Design review of a minibinder against a Bacteroidota response regulatory domain

The binder covers a mixed surface on a response regulatory domain-containing protein from unclassified Bacteroidota. A helical face with hydrophobic and small polar side chains lies beside a set of loops, with charged residues around the edge.

Target sequence: MDSMINIVLIDQHTTYRESLKTVLEQIDGFHVVQDSSDGNWANAIADIPIHLMIIDGSMGKEECTRMIKHAITKWKSIKTLILAMYREELEYDYGKAEVMLKSSVKREFEEKIKKMMTAQKDCLSH

Starting binder, 94 residues: GRYIRFEVDDESDEVYVVNPDVPLDPSAARVRDLGGQSLVRRLSNGRLRLEVEQSFLEDLELEEELDPVEVDMRLLAIVHAARRQAAFAPVDED

Structure prediction before any mutation:
């Protein structure tokens, strides 16, 4: 059954990235397949379906947008989630990508991501 | 509310917990828009002093032990936001 959510996590801040990976992997059905400090992660991933890319918004809106576009060329149905440092960034327009605060609690990450994956299934079912 | 004081170097992710009995510094700047109440002040030695409201780090409805990894994750998000804010703002005088 396709209950597993395969995640790629990109964040320059190593200690935060490792902590978030640990928190996400505590959630049933979540698997962080690859975590990286930059956008060179794609060369290391074998033939595993990737459902979600989480990107540190502190890299800048233009860089995040570039990474989102690049990911879509490789995984057509991939969802993207931007981690915002400040609440004002929640209103930034990243197109179809979702935005949430880096300071969010584990429950908020779980709820947000599961909601994103449910919407994806609805779109693909026709 | 109760605050926990931390100090952070500009060049490392090491965070030092400082005793929370120190009174809140009324001159500290609020770290903007983090979704909680955190105060930051740049010290003359270049370190950042953060005062984070304890309720931001805890589940207010529960008395059980907090997950230390989740606490560290959220604290690091605050540290990184405060560091960026301080890098582009005038230094507060000691």
């Amino acid at each position: 059954m396709d209950s597993m959510i395969n995640i790629v996590l990109i964040d320059q801040h190593t200690t935060y990235r490792e902590s978030l990976k640990t928190v996400l992997e505590q959630i049933d059905g979540f698997h962080v397949v690859q975590d990286s400090s930059d956008g060179n992660w794609a060369n290391a991933i074998a033939d595993i379906p990737i459902h979600l890319m989480i990107i540190d918004g502190s890299m800048g809106k233009e860089e995040c947008t570039r990474m989102i576009k690049h990911a879509i060329t490789k995984w057509k149905s991939i969802k993207t989630l931007i981690l915002a440092m400040y609440r004002e960034e929640l209103e930034y327009d990243y197109g179809k990508a979702e935005v949430m605060l880096k300071s969010s609690v584990k429950r908020e990450f779980e709820e947000k991501i599961k909601k994103m994956m449910t919407a994806q299934k609805d779109c693909l079912s026709h | 509310g109760r605050y926990i004081r931390f100090e952070v170097d500009d060049e490392s992710d090491e965070v030092y917990v400082v005793n929370p009995d120190v009174p809140l510094d009324p001159s500290a700047a609020r770290v903007r828009d983090l979704g909680g109440q955190s105060l930051v002040r740049r010290l003359s030695n270049g370190r950042l002093r953060l005062e984070v409201e304890q309720s931001f780090l805890e589940d207010l409805e529960l008395e059980e032990e907090l997950d230390p990894v989740e606490v560290d994750m959220r604290l690091l998000a605050i540290v990184h936001a405060a560091r960026r804010q301080a890098a582009f703002a005038p230094v507060d005088e000691d």

The binder lays a helix across this surface, with its Met73 against target Tyr16, Ser19, Leu20 and Val23. All structures and outcomes here are computed, and none has been measured. Each step is compared with the parent, the best design so far, and substitutions always refer to the binder.

When p.Asp13Leu/p.Glu70Lys/p.Arg74Ala is introduced, the predicted complex is far weaker. In the parent, Asp13 hydrogen-bonds to target Thr15, while Glu70 and Arg74 bond to the backbone of target Lys106 and Ser103, respectively. The variant cannot be placed reliably, plausibly because it removes polar groups and brings a positive charge near target Lys106.

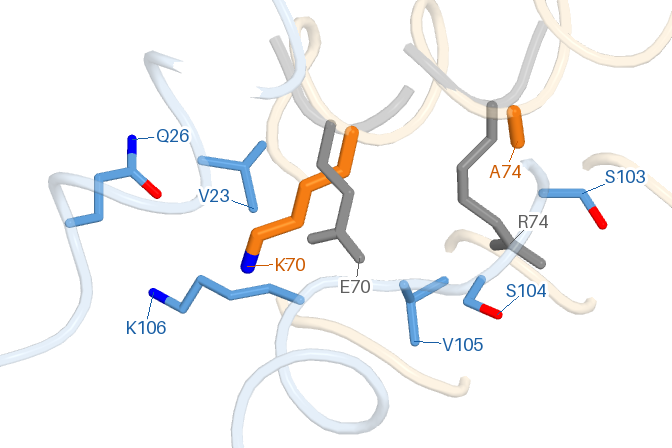
Substitutions p.Glu70Lys/p.Arg74Ala near target Ser103, Val105 and Lys106, with old side chains gray, new ones orange and target residues blue. These views use one predicted model apiece and draw its polar contacts as dashes; the discussion ignores those that don't recur across predictions.

If p.Asp33Tyr/p.Phe56Gly/p.Met73Leu were made, binding would probably be severely compromised. The parent's Asp33 pairs backbone to backbone with target Arg87, and its Phe56 rests on target Ser103. Glycine removes that ring and leucine shortens the reach of position 73, but no dependable complex emerges to show which matters.

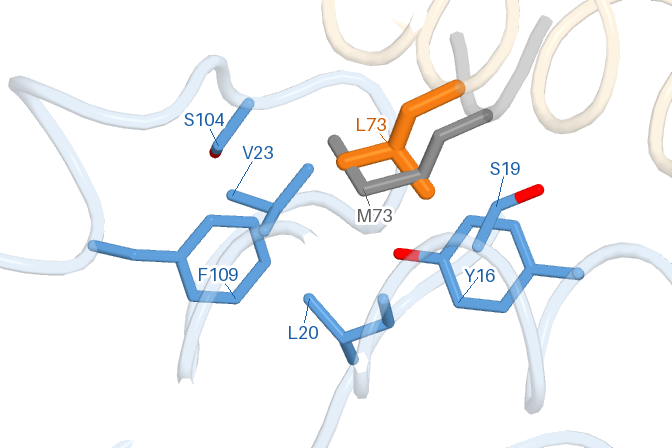
Substitution p.Met73Leu among target Tyr16, Ser19, Leu20 and Val23.

With p.Asp33Gln/p.Phe56Glu/p.Ala81Val, the binder is predicted to grip far worse, and its placement is uncertain. Glutamine should relieve repulsion between Asp33 and target Glu88. Any benefit may be outweighed by losing the Phe56 ring or by crowding target Met85 and Tyr86, where the small Ala81 fits.

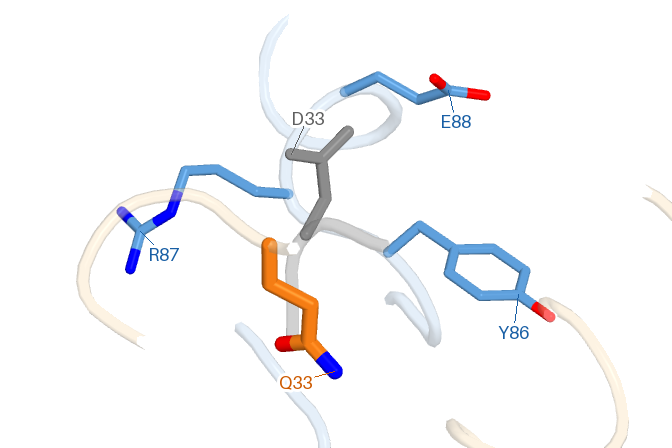
Substitution p.Asp33Gln, overlaid on the parent's pose, beside target Tyr86, Arg87 and Glu88.

When p.Arg32His/p.Val69Ile/p.Arg84Tyr is introduced, the modelled complex is much weaker and poorly defined. Histidine is unlikely to keep the salt bridge from Arg32 to target Glu88. The other substitutions add bulk where Val69 meets target Ser19 and Thr22, and a rigid ring where Arg84 meets target Met85.

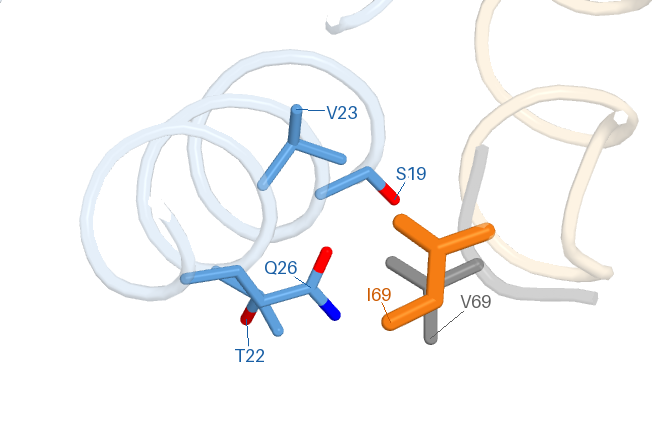
Substitution p.Val69Ile beside target Ser19, Thr22 and Val23.

If p.Leu34Ala/p.Leu60Ile were made, binding would probably be greatly improved. Ala34 keeps leucine's backbone hydrogen bond to target Ser103, and position 60 has no lasting contact before or after. The differences lie elsewhere: binder Asp59 and Glu61 now lie against target Arg107, Asp59 with a salt bridge, while binder Gln85 loses its backbone bond to target Tyr86. Either substitution may help the acidic loop settle against the arginine. Both are carried forward in the new parent.

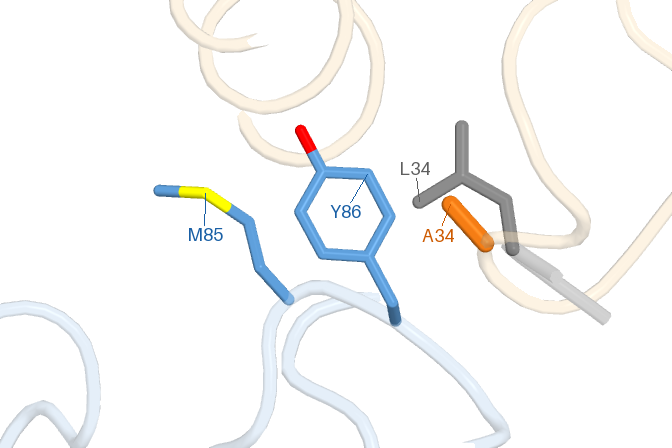
Substitution p.Leu34Ala near target Met85 and Tyr86.

With p.Glu61Arg/p.Ala77Tyr/p.His80Met, the expected grip is far worse, with no trustworthy arrangement of the chains. Arginine would turn the salt bridge between Glu61 and target Arg107 into repulsion. Tyrosine may not fit where Ala77 meets target Tyr16, Lys102 and Ser103, and methionine replaces the ring lying on target His13.

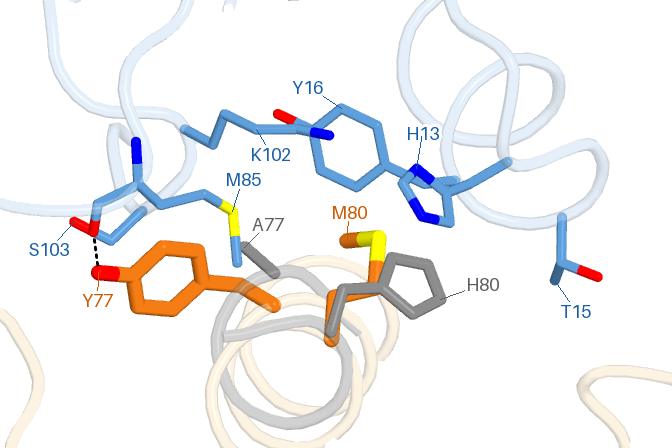
Substitutions p.Ala77Tyr/p.His80Met near target His13, Tyr16 and Lys102.

Introducing p.Ser12Asn/p.Gly35Ile/p.Arg74Ser makes the predicted complex far weaker and its geometry uncertain. Ser12 and Gly35 only graze the target, whereas Arg74 bonds to target Ser103 and leans on target Val105. Serine is probably too short for that role, though replacing glycine could also strain its loop.

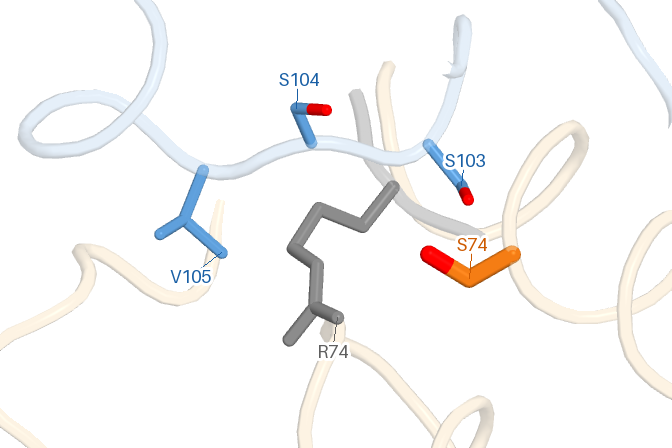
Substitution p.Arg74Ser beside target Ser103, Ser104 and Val105.

If p.Asp13Lys/p.Asp59Glu/p.Leu76Phe were made, binding would probably suffer badly. Each enlarges an interface residue: Asp13 at target Thr15, Asp59 at target Arg107, and Leu76 at target Thr15 and Tyr16. Poor fit is plausible, but there is no reliable structure to confirm it.

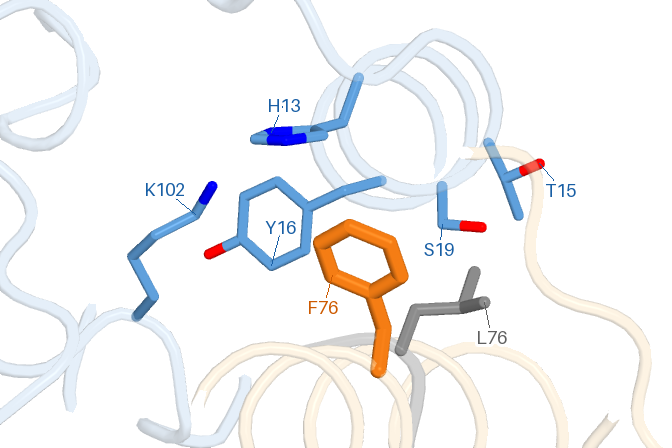
Substitution p.Leu76Phe near target Thr15 and Tyr16.

With p.Asp10Ala/p.His80Asn, the binder is computed to grip far worse and finds no convincing position. In the parent, His80 touches target His13 and Asp10 has no stable target partner. These contacts do not reveal which substitution is responsible.

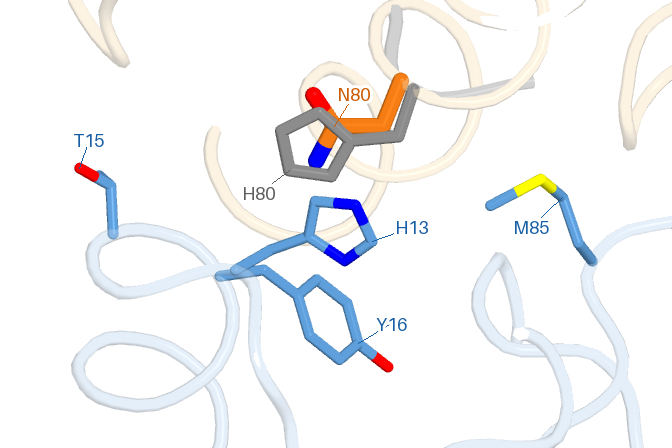
Substitution p.His80Asn near target His13 and Tyr16.

When p.Ser12Arg/p.Asp59Glu/p.Arg84Glu is introduced, the predicted complex is much weaker, and its arrangement is unresolved. Lengthening Asp59 may disturb its salt bridge to target Arg107. Equally, the cost could come from a large arginine near target Thr15, or from replacing Arg84 against target Met85 and Tyr86.

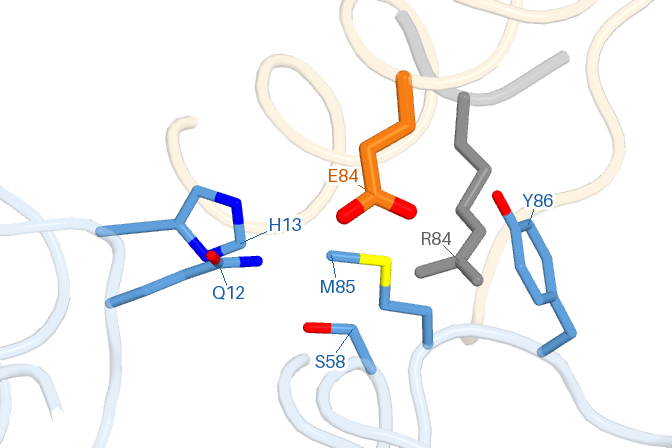
Substitution p.Arg84Glu near target Met85 and Tyr86.

If p.Leu62Asp/p.His80Asn/p.Arg84Glu were made, binding would probably improve. Where Leu62 merely rests against target Arg107, Asp62 forms a salt bridge, joining binder Asp59 and Glu61 around that positive charge. Asn80 keeps the contact with target His13, and Glu84 touches target Met85 but no longer target Tyr86. The salt bridge is an appealing explanation, although it is not tested alone. Asn80 and Glu84, both seen in earlier losing steps, are at least tolerated in this combination. All three substitutions join the parent.

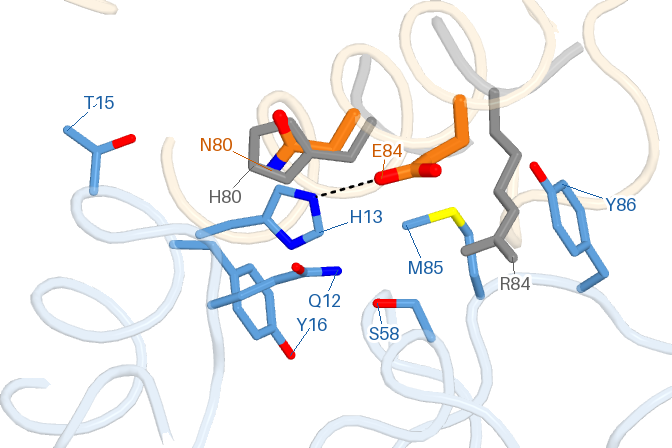
Substitutions p.His80Asn/p.Arg84Glu near target His13, Met85 and Tyr86.

With p.Asp10Ala/p.Tyr16Phe/p.Ser38Pro, the predicted grip is far worse. None of these binder positions steadily touches the target, before or after. Yet binder Val69, Glu70 and Arg74 lose packing against target Ser19, Val23 and Ser103, respectively, while binder Glu84 gains a hydrogen bond to target Tyr86. A change within the binder may be shifting its helix.

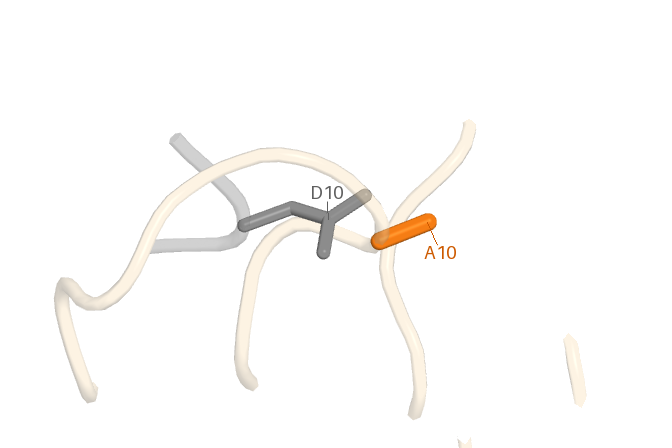
Substitution p.Asp10Ala, with no target residue close enough to draw.

When p.Ala34Val/p.Asp59Met/p.Met73Leu is introduced, the modelled complex is far weaker. Met59 gives up the salt bridge to target Arg107, a likely cost. Leu73 keeps methionine's partners, but binder Leu66 and Glu70 lose packing on target Val105, and Glu70 also leaves target Val23. New contacts, including Val34 on target Tyr86 and a salt bridge from binder Asp33 to target Arg87, do not compensate.

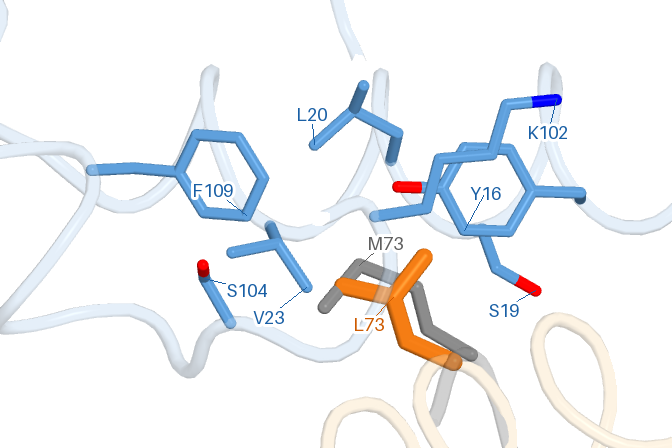
Substitution p.Met73Leu near target Tyr16, Leu20, Val23 and Phe109.

If p.Asp10Ala/p.Asn19Ser were made, binding would probably be compromised. Neither position holds a target contact in either form, although binder Glu70 slips off target Val105. The effect appears indirect, and the contacts leave its cause open.

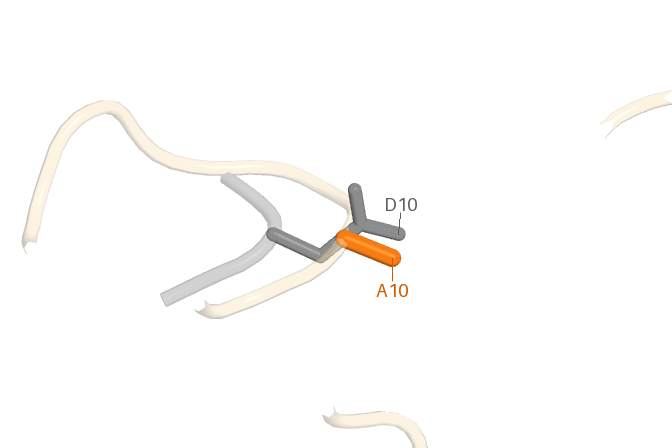
Substitution p.Asp10Ala, with the parent overlaid on the new pose and no target residue in range.

With p.Glu61Gln/p.Leu76Thr/p.Ala81Phe, the binder is expected to grip far worse and has no clear placement. Glutamine removes a charge paired with target Arg107, and threonine offers less nonpolar surface to target Thr15 and Tyr16. Phenylalanine may overfill the space beside target Met85 and Tyr86, as suspected earlier for valine.

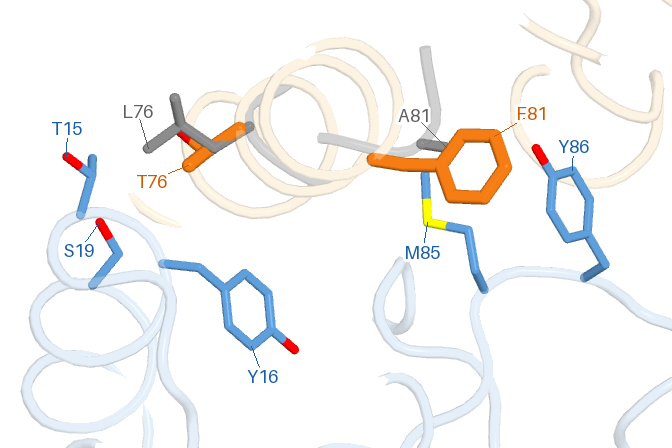
Substitutions p.Leu76Thr/p.Ala81Phe near target Thr15, Tyr16, Met85 and Tyr86.

Introducing p.Asp33Glu/p.Val69Gly/p.Gln85Met gives a far weaker predicted complex of uncertain shape. Asp33 only brushes the target in this parent, while Gln85 lies on target Tyr86. Glycine removes the side chain covering target Ser19 and Thr22 and tends to destabilize helices, making it a reasonable but unproven suspect.

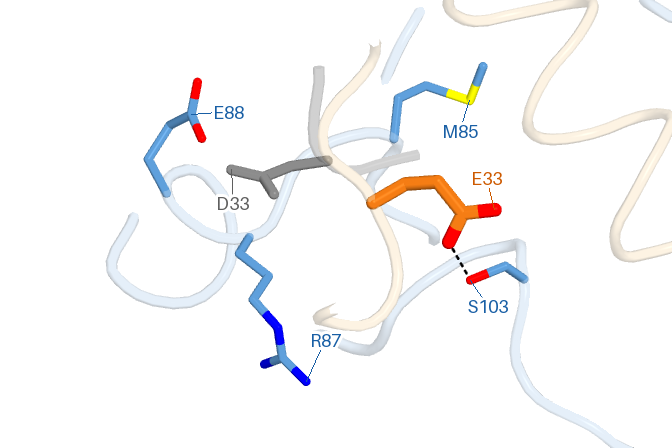
Substitution p.Asp33Glu near target Met85, Arg87 and Glu88.

If p.Arg32Val/p.Met73Leu/p.Arg74Pro were made, binding would probably fall sharply. No credible complex results. Valine cannot form the salt bridge to target Glu88, and leucine reshapes the central hydrophobic contact. Proline removes the side chain bonded to target Ser103 and may also kink the helix.

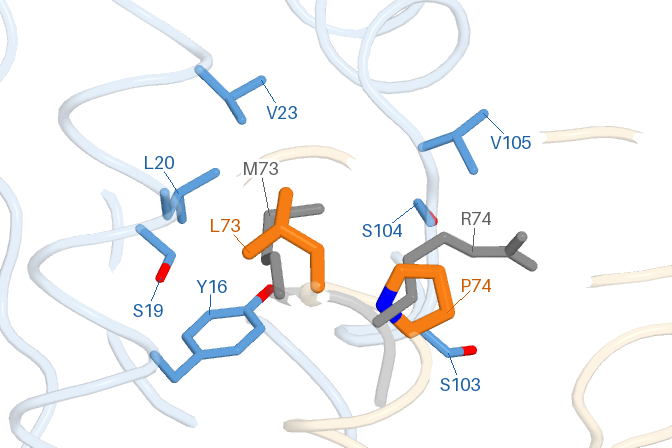
Substitutions p.Met73Leu/p.Arg74Pro near target Tyr16, Val23, Ser103 and Val105.

With p.Val69Ala/p.Glu70Asp/p.Ala77Ile, the computed grip is far worse. Ala69 no longer reaches target Ser19 and Thr22. Asp70 keeps the bond to the backbone of target Lys106 but loses packing there and on target Val23. Ile77 retains alanine's neighbours. Farther away, the acidic loop loses packing and the Asp62 salt bridge at target Arg107, suggesting that the binder sits differently.

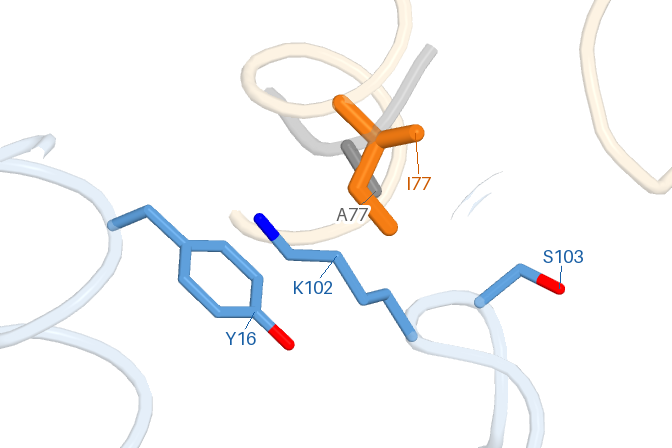
Substitution p.Ala77Ile beside target Tyr16, Lys102 and Ser103.

When p.Tyr16Phe/p.Ile78Val is introduced, the predicted complex is weaker. Neither binder position steadily contacts the target, before or after. Even so, binder Asp59 loses its salt bridge and packing with target Arg107, and binder Glu61 its packing, despite a new bond from binder Glu84 to target Tyr86. Trimming these side chains may alter how the fold supports the loop.

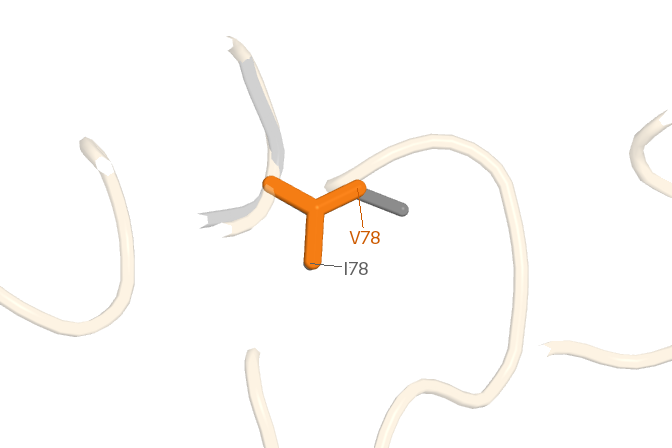
Substitution p.Ile78Val, with no target residue near enough to show.

The best design overall carries p.Leu34Ala/p.Leu60Ile/p.Leu62Asp/p.His80Asn/p.Arg84Glu. It is predicted to bind far better than the starting binder, with a confidently modelled interface.

Its sequence: GRYIRFEVDDESDEVYVVNPDVPLDPSAARVRDAGGQSLVRRLSNGRLRLEVEQSFLEDIEDEEELDPVEVDMRLLAIVNAAREQAAFAPVDED

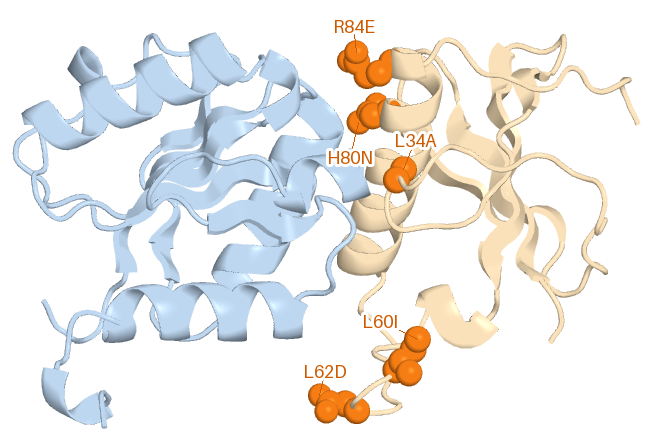
The whole final complex, with the target pale blue, the binder pale orange and side chains that differ from the start as orange spheres.

The predictions favor a closely fitted helix flanked by an acidic loop, with binder Asp59, Glu61 and Asp62 gathered around target Arg107. On the binder helix, they favor nonpolar Val69, Met73 and Leu76 against the target's helical face, small alanines at 77 and 81, and long polar Glu70 and Arg74 reaching the target backbone. At the edges, binder Asp13 supplies a hydrogen bond to target Thr15, and binder Arg32 a positive charge for target Glu88. Binder Ala34 and Ile60 are best kept together, and positions 80 and 84 can accept asparagine and glutamate alongside Asp62.

The predictions disfavor combinations that strip charge from the acidic loop, enlarge those helix alanines, shorten Val69 or Arg74, or put leucine at 73. Substitutions away from the interface, including those at binder Asp10 and Tyr16, also accompany predicted losses. Because every step changes several residues, each preference for a single position remains an inference.